Target: the NAD-binding domain of NADP-dependent 3-hydroxyisobutyrate dehydrogenase, from unclassified Candidatus Kentron.

Target sequence: MYKAIANEIIYTGSPFSAVAAKLLINLLWFINAASIGEALAIGVKSGIDLPTLRKVIINSCGNSWVAEHDISSIYNGHYDPSFTMKLCCKDLGLIQELSEGLNVPIEMGALAEQIFKRARDIYGEDSPELSIVKHIEEVTSIKLTLDTNA

Starting minibinder: MEKLVELIEELMKEEGYDEIIDVLIIKAKEEGEDTYIIAFESIINGEFFALVLNEDNIELYLYKVDISKRSYELISEFDKDDAEEVLDLLNS

All structures and binding effects here are model predictions, and experiments might show otherwise.

## Step 1: V65F

Carrying V65F, the binder is predicted to form a less stable complex than the baseline, which is the starting design. Both side chains at this strand 4 position touch target Pro15, Phe16 and Val19. The ring finds no new partner, while binder Leu24, Glu30 and Ala39 each lose a contact, suggesting that its bulk disturbs the fit.

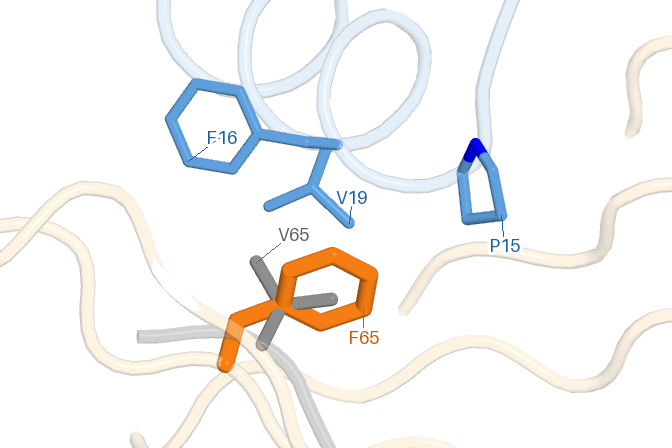
V65F with target Pro15, Phe16 and Val19, showing the old side chain in gray, the new in orange and the target in blue. In every panel, a dashed line is a polar contact in that particular model; a bond that most other predictions lack is treated as absent in the text.

## Step 2: I21V

I21V is classed as neutral for predicted affinity. The shorter loop residue keeps target Phe83 but no longer reaches Ser82 or Leu87, so those two contacts seem dispensable. The baseline stays.

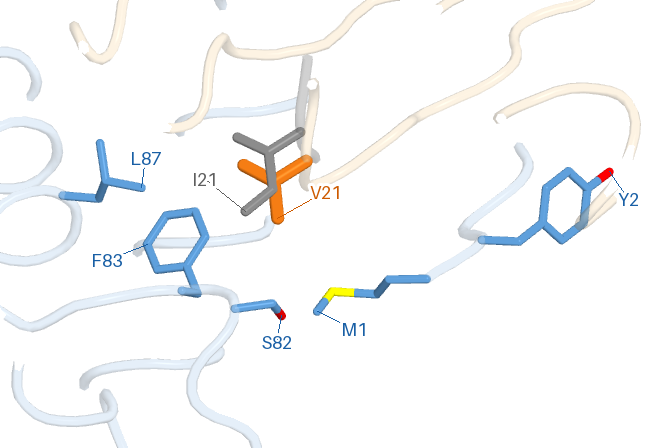
I21V with target Ser82, Phe83 and Leu87.

## Step 3: I26V

With I26V in the binder, predicted affinity holds. On strand 1, valine still lies against target Tyr11 but gives up Ala18, and binder Ile21 slips off target Leu87. Losing one methyl group appears tolerable here, though it earns no place in the baseline.

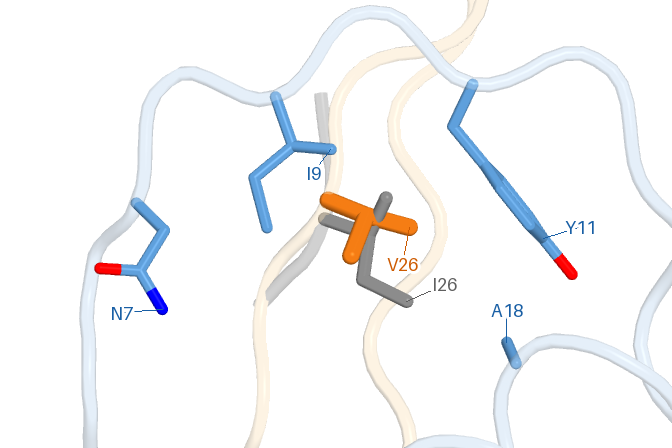
I26V with target Tyr11 and Ala18.

## Step 4: L24A and K29W

Computationally, the binder carrying L24A and K29W binds less favorably than the baseline. Of the target residues that Leu24 covers, Ala21, Lys22 and Ile25, alanine keeps only Lys22. Further along strand 1, Trp29 merely grazes the target, without the backbone hydrogen bond that Lys29 makes to target Tyr11. Either loss could be responsible, and neither mutation is kept.

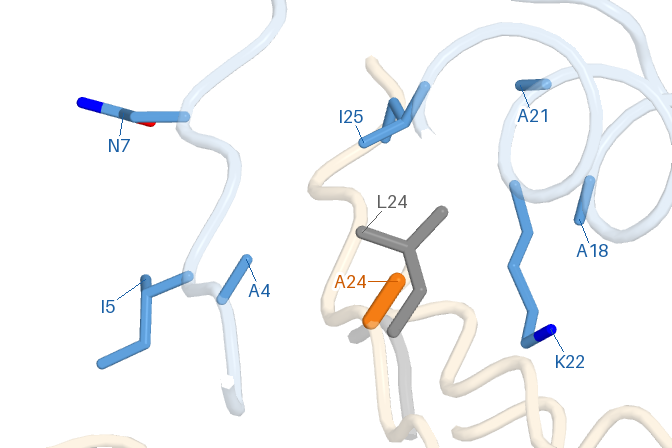
L24A with target Ala21, Lys22 and Ile25.

## Step 5: D22Y and E41Q

Together, D22Y and E41Q leave predicted binding about where it was. Binder Asp22 and Glu41 both form salt bridges to target Lys22, and Glu41 another to Lys90, but both also sit near the target's negative Asp91. The new Tyr22 rests against target Lys3, Lys22 and Phe83, while Gln41 hydrogen-bonds to Asn26 and Asp91. These contacts and the relief of repulsion may offset the lost salt bridges. The baseline is unchanged.

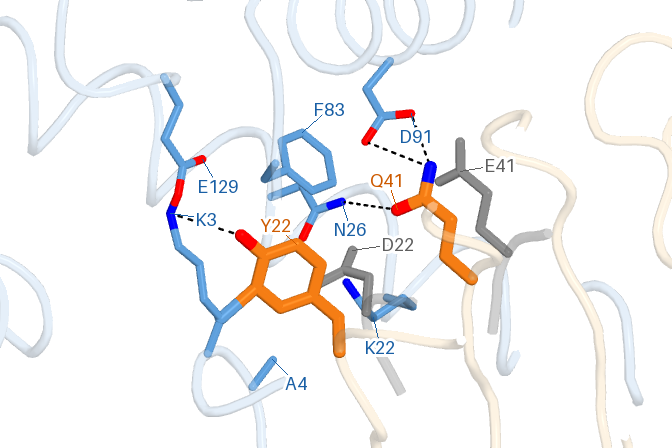
D22Y and E41Q with target Lys3, Lys22, Asn26, Phe83 and Asp91.

## Step 6: E41F

With E41F, the modelled complex appears far less stable than the baseline, and the binder cannot be placed reliably. This strand 2 position faces target Lys22, Lys90 and Asp91. A phenyl ring would plausibly crowd these charged groups while offering them no hydrogen bond. Glu41 stays.

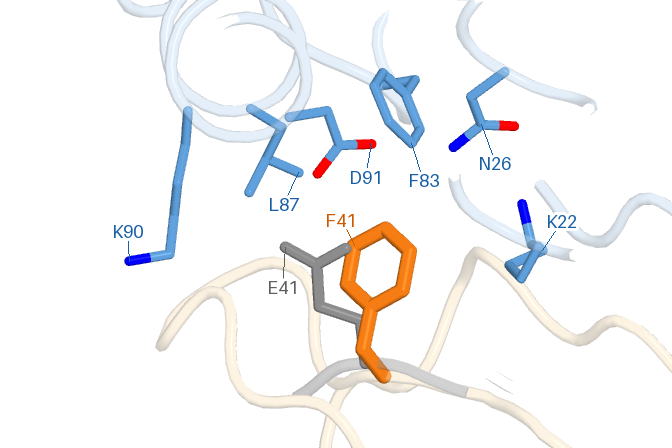
E41F with target Lys22, Lys90 and Asp91.

## Step 7: I37Q, F48K, Y63L and V65I

The combination of I37Q, F48K, Y63L and V65I is classed as lowering predicted affinity. Gln37 adds hydrogen bonds to the target backbone at Ser14 and Ala18. Lys48 gains a salt bridge to target Asp91 but, unlike Phe48, does not pack against Lys22, Leu23 or Leu94. Leu63 retains target Pro15, while Ile65 loses it. The new polar bonds may not repay the lost packing, although no single mutation can be blamed. All four are dropped.

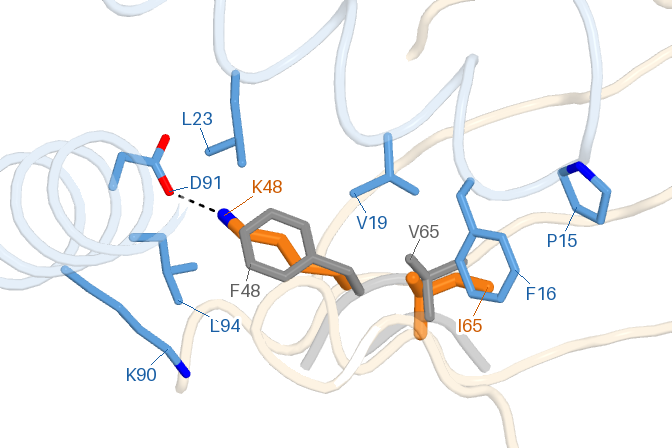
F48K and V65I with target Pro15, Phe16, Val19, Leu23, Asp91 and Leu94.

## Step 8: I25S and A39L

When I25S and A39L go into the binder, predicted affinity falls sharply, and no dependable pose emerges. Ala39, on strand 2, sits against target Ala18 and Val19, where leucine may not fit. Ile25 has no lasting target contact, but serine could weaken the binder's own sheet. The two effects cannot be separated, and the baseline stands.

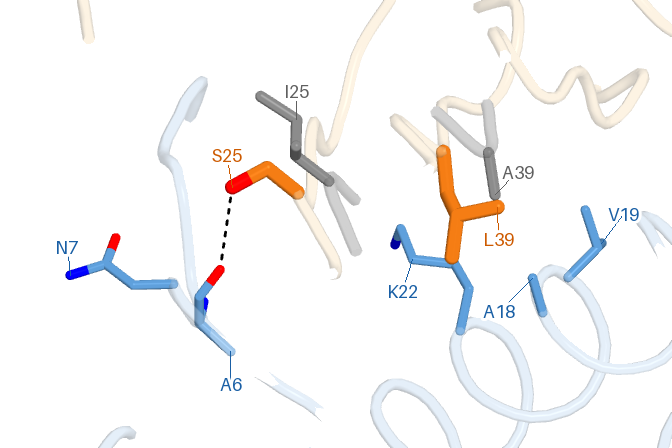
A39L and I25S with target Ala18, Val19 and Lys22.

## Step 9: E30D

In the model, the E30D binder binds comparably to the baseline. The shorter acid on strand 1 loses touch with target Thr12, while binder Val23 gains a backbone hydrogen bond to target Ile5. The Thr12 contact seems to matter little, and Glu30 is retained.

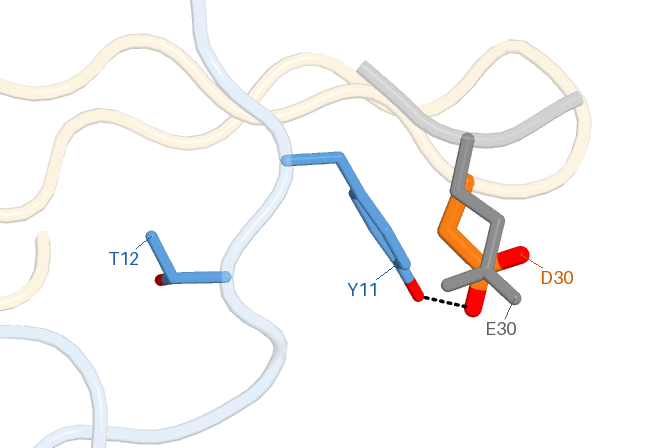
E30D with target Tyr11 and Thr12.

## Step 10: E41T and D56E

The computed effect of E41T with D56E is to strengthen binding. Thr41 replaces the salt bridges to target Lys22 and Lys90 with a hydrogen bond to Lys22, and removes a negative charge near Asp91. A small, neutral polar group plausibly suits this mix of charges. Loop position 56 has no persistent target contact before or after, but the pose shifts, so a contribution from it cannot be excluded. Both mutations enter the baseline.

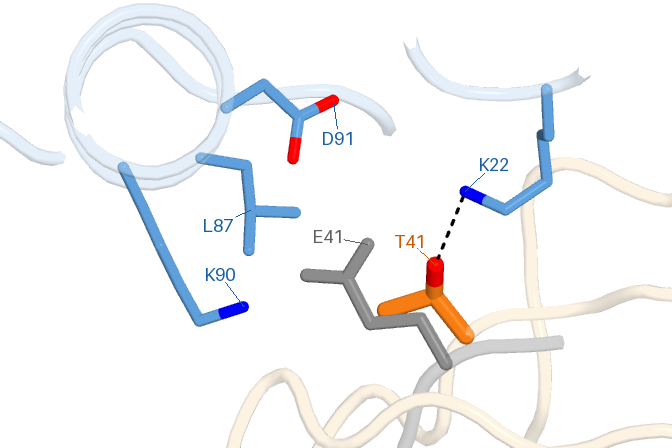
E41T with target Lys22, Lys90 and Asp91.

## Step 11: L24F

Carrying L24F, the complex is predicted to be less stable than the new baseline. Phenylalanine meets the same target residues as leucine, Ala21, Lys22 and Ile25, and binder Ala28 gains a contact with target Tyr11. The contacts do not explain the decline, though leucine's shape may simply fit this helix surface better. Leu24 stays.

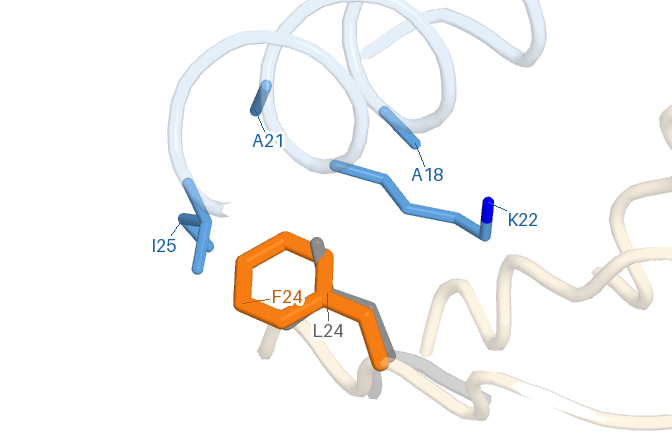
L24F with target Ala21, Lys22 and Ile25.

## Step 12: L24W, K29W, T41I and A50V

The set L24W, K29W, T41I and A50V is classed as greatly reducing predicted affinity, with no trustworthy pose. Trp24 adds bulk where phenylalanine is already unfavorable, and Ile41 lacks the hydroxyl that bonds to target Lys22. Val50 enlarges a residue lying against target Pro15, and Trp29 replaces a lysine now only brushing the target. Any of these could contribute, and none is kept.

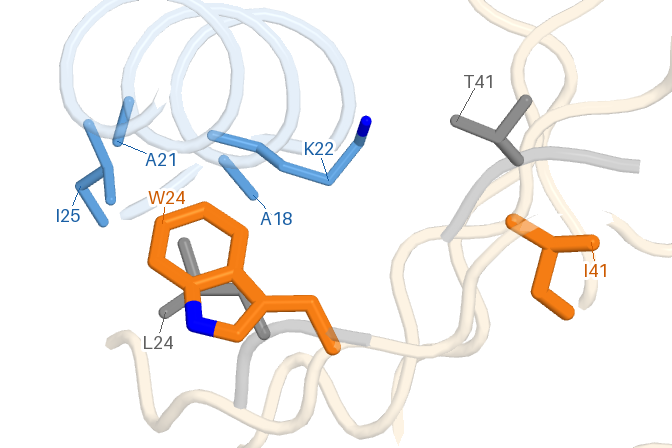
L24W and T41I, laid onto the baseline's pose, with target Ala21, Lys22 and Ile25.

## Step 13: V65S

Putting V65S into the binder makes predicted affinity drop steeply. Serine keeps target Val19 but loses Pro15 and Phe16, and nearby binder Ile67 loses its own contact with Val19. Taken with the phenylalanine result, this suggests that the patch needs a nonpolar side chain of about valine's size. Val65 remains.

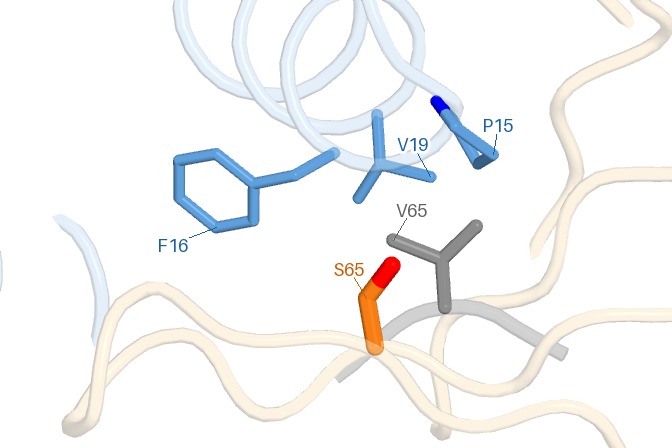
V65S with target Pro15, Phe16 and Val19.

## Step 14: E30L, T41W, G46Q and V52W

Computationally, the binder with E30L, T41W, G46Q and V52W binds less well than the baseline. Trp52, on strand 3, gains packing on target Gly13, Ser14 and Pro15, but Leu30 only skims the surface. Trp41 leans on target Lys90 instead of bonding to Lys22, and Gln46 loses glycine's backbone hydrogen bond to Lys90. The pose shifts, and binder Ile21 and Ile37 lose contacts. These losses seem to outweigh the added packing, and the set is dropped.

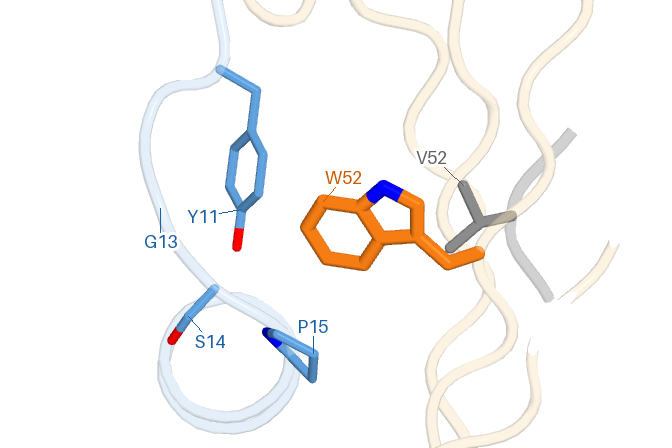
V52W with target Gly13, Ser14 and Pro15.

## Step 15: F48Q

What F48Q does is improve predicted binding. On strand 3, glutamine keeps the packing against target Val19 and Leu94, gives up Leu23, and now hydrogen-bonds to Lys22. It probably suits this boundary between nonpolar and charged surface, whereas the lysine in step 7 kept neither Leu94 nor Lys22. Elsewhere, binder Ile44 gains a backbone hydrogen bond to target Lys86, while binder Gly46 and Ser68 lose their bonds to Lys90 and Glu97. F48Q joins the baseline.

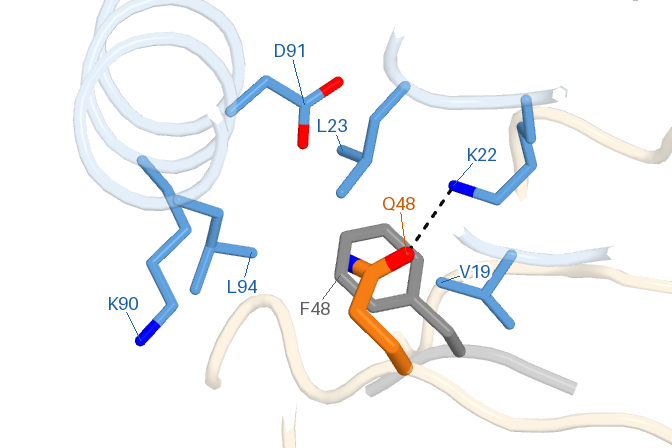
F48Q with target Val19, Lys22, Leu23 and Leu94.

## Step 16: D22S, K29I, E30F and Y72E

Carrying D22S, K29I, E30F and Y72E, the modelled complex appears more stable than the baseline. Ser22 keeps the hydrogen bond to target Asn26, shedding both the salt bridge to Lys22 and the like charge near Asp91. Positions 29 and 30, previously in only faint contact, now engage: Ile29 makes a backbone hydrogen bond with target Gly13, and Phe30 packs against Ser14 and Pro15.

On strand 5, Glu72 loses tyrosine's contact with target Ser14 but keeps Pro15 and bonds to the backbone of Phe16. That is near the start of a helix, where free amide groups often welcome an acidic side chain. The credit cannot be divided, and all four are carried forward.

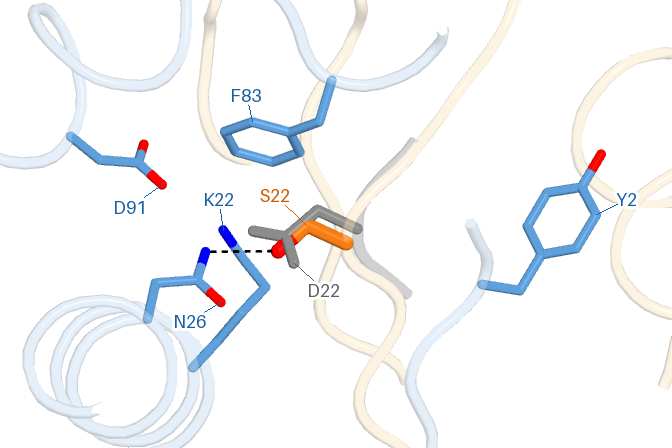
D22S with target Lys22, Asn26, Phe83 and Asp91.

## The resulting design

The best design overall carries D22S, K29I, E30F, E41T, F48Q, D56E and Y72E. It is predicted to bind far better than the start, with a confidently modelled interface.

Final sequence: MEKLVELIEELMKEEGYDEIISVLIIKAIFEGEDTYIIAFTSIINGEQFALVLNEENIELYLYKVDISKRSEELISEFDKDDAEEVLDLLNS

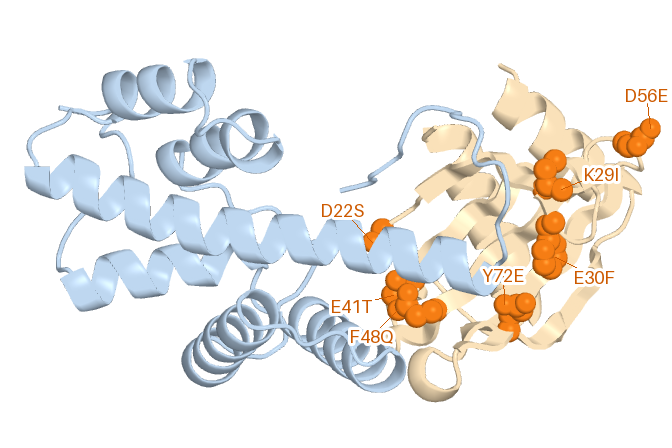
The final complex, with the target in pale blue, the binder in pale orange and side chains that differ from the start as orange spheres.

## What the target wants

The predictions favor a close fit of the binder's sheet over the target helix running from Pro15 to Asn26. Compact nonpolar side chains carry much of it: binder Val65 on Pro15, Phe16 and Val19, Leu24 on Ala21, Lys22 and Ile25, and Ala39 and Ala50 where space looks tight. Binder Ile67 and Arg70 extend the packing to target Leu98 and its neighbors. At the start of the helix, the best design uses binder Phe30 for packing and Ile29 and Glu72 for hydrogen bonds to the target backbone, although these were tested only as part of a group.

Around target Lys22, Asn26 and Asp91, the predictions favor neutral hydrogen-bonding side chains, namely binder Ser22, Thr41 and Gln48, of which only Gln48 was tested alone. Salt bridges appear dispensable here, perhaps because an acid that reaches Lys22 also approaches Asp91.

The predictions disfavor aromatic rings at binder positions 24 and 65, serine at 65, and large nonpolar residues at 41. Trimming binder Ile21, Ile26 or Glu30 by one carbon makes little computed difference.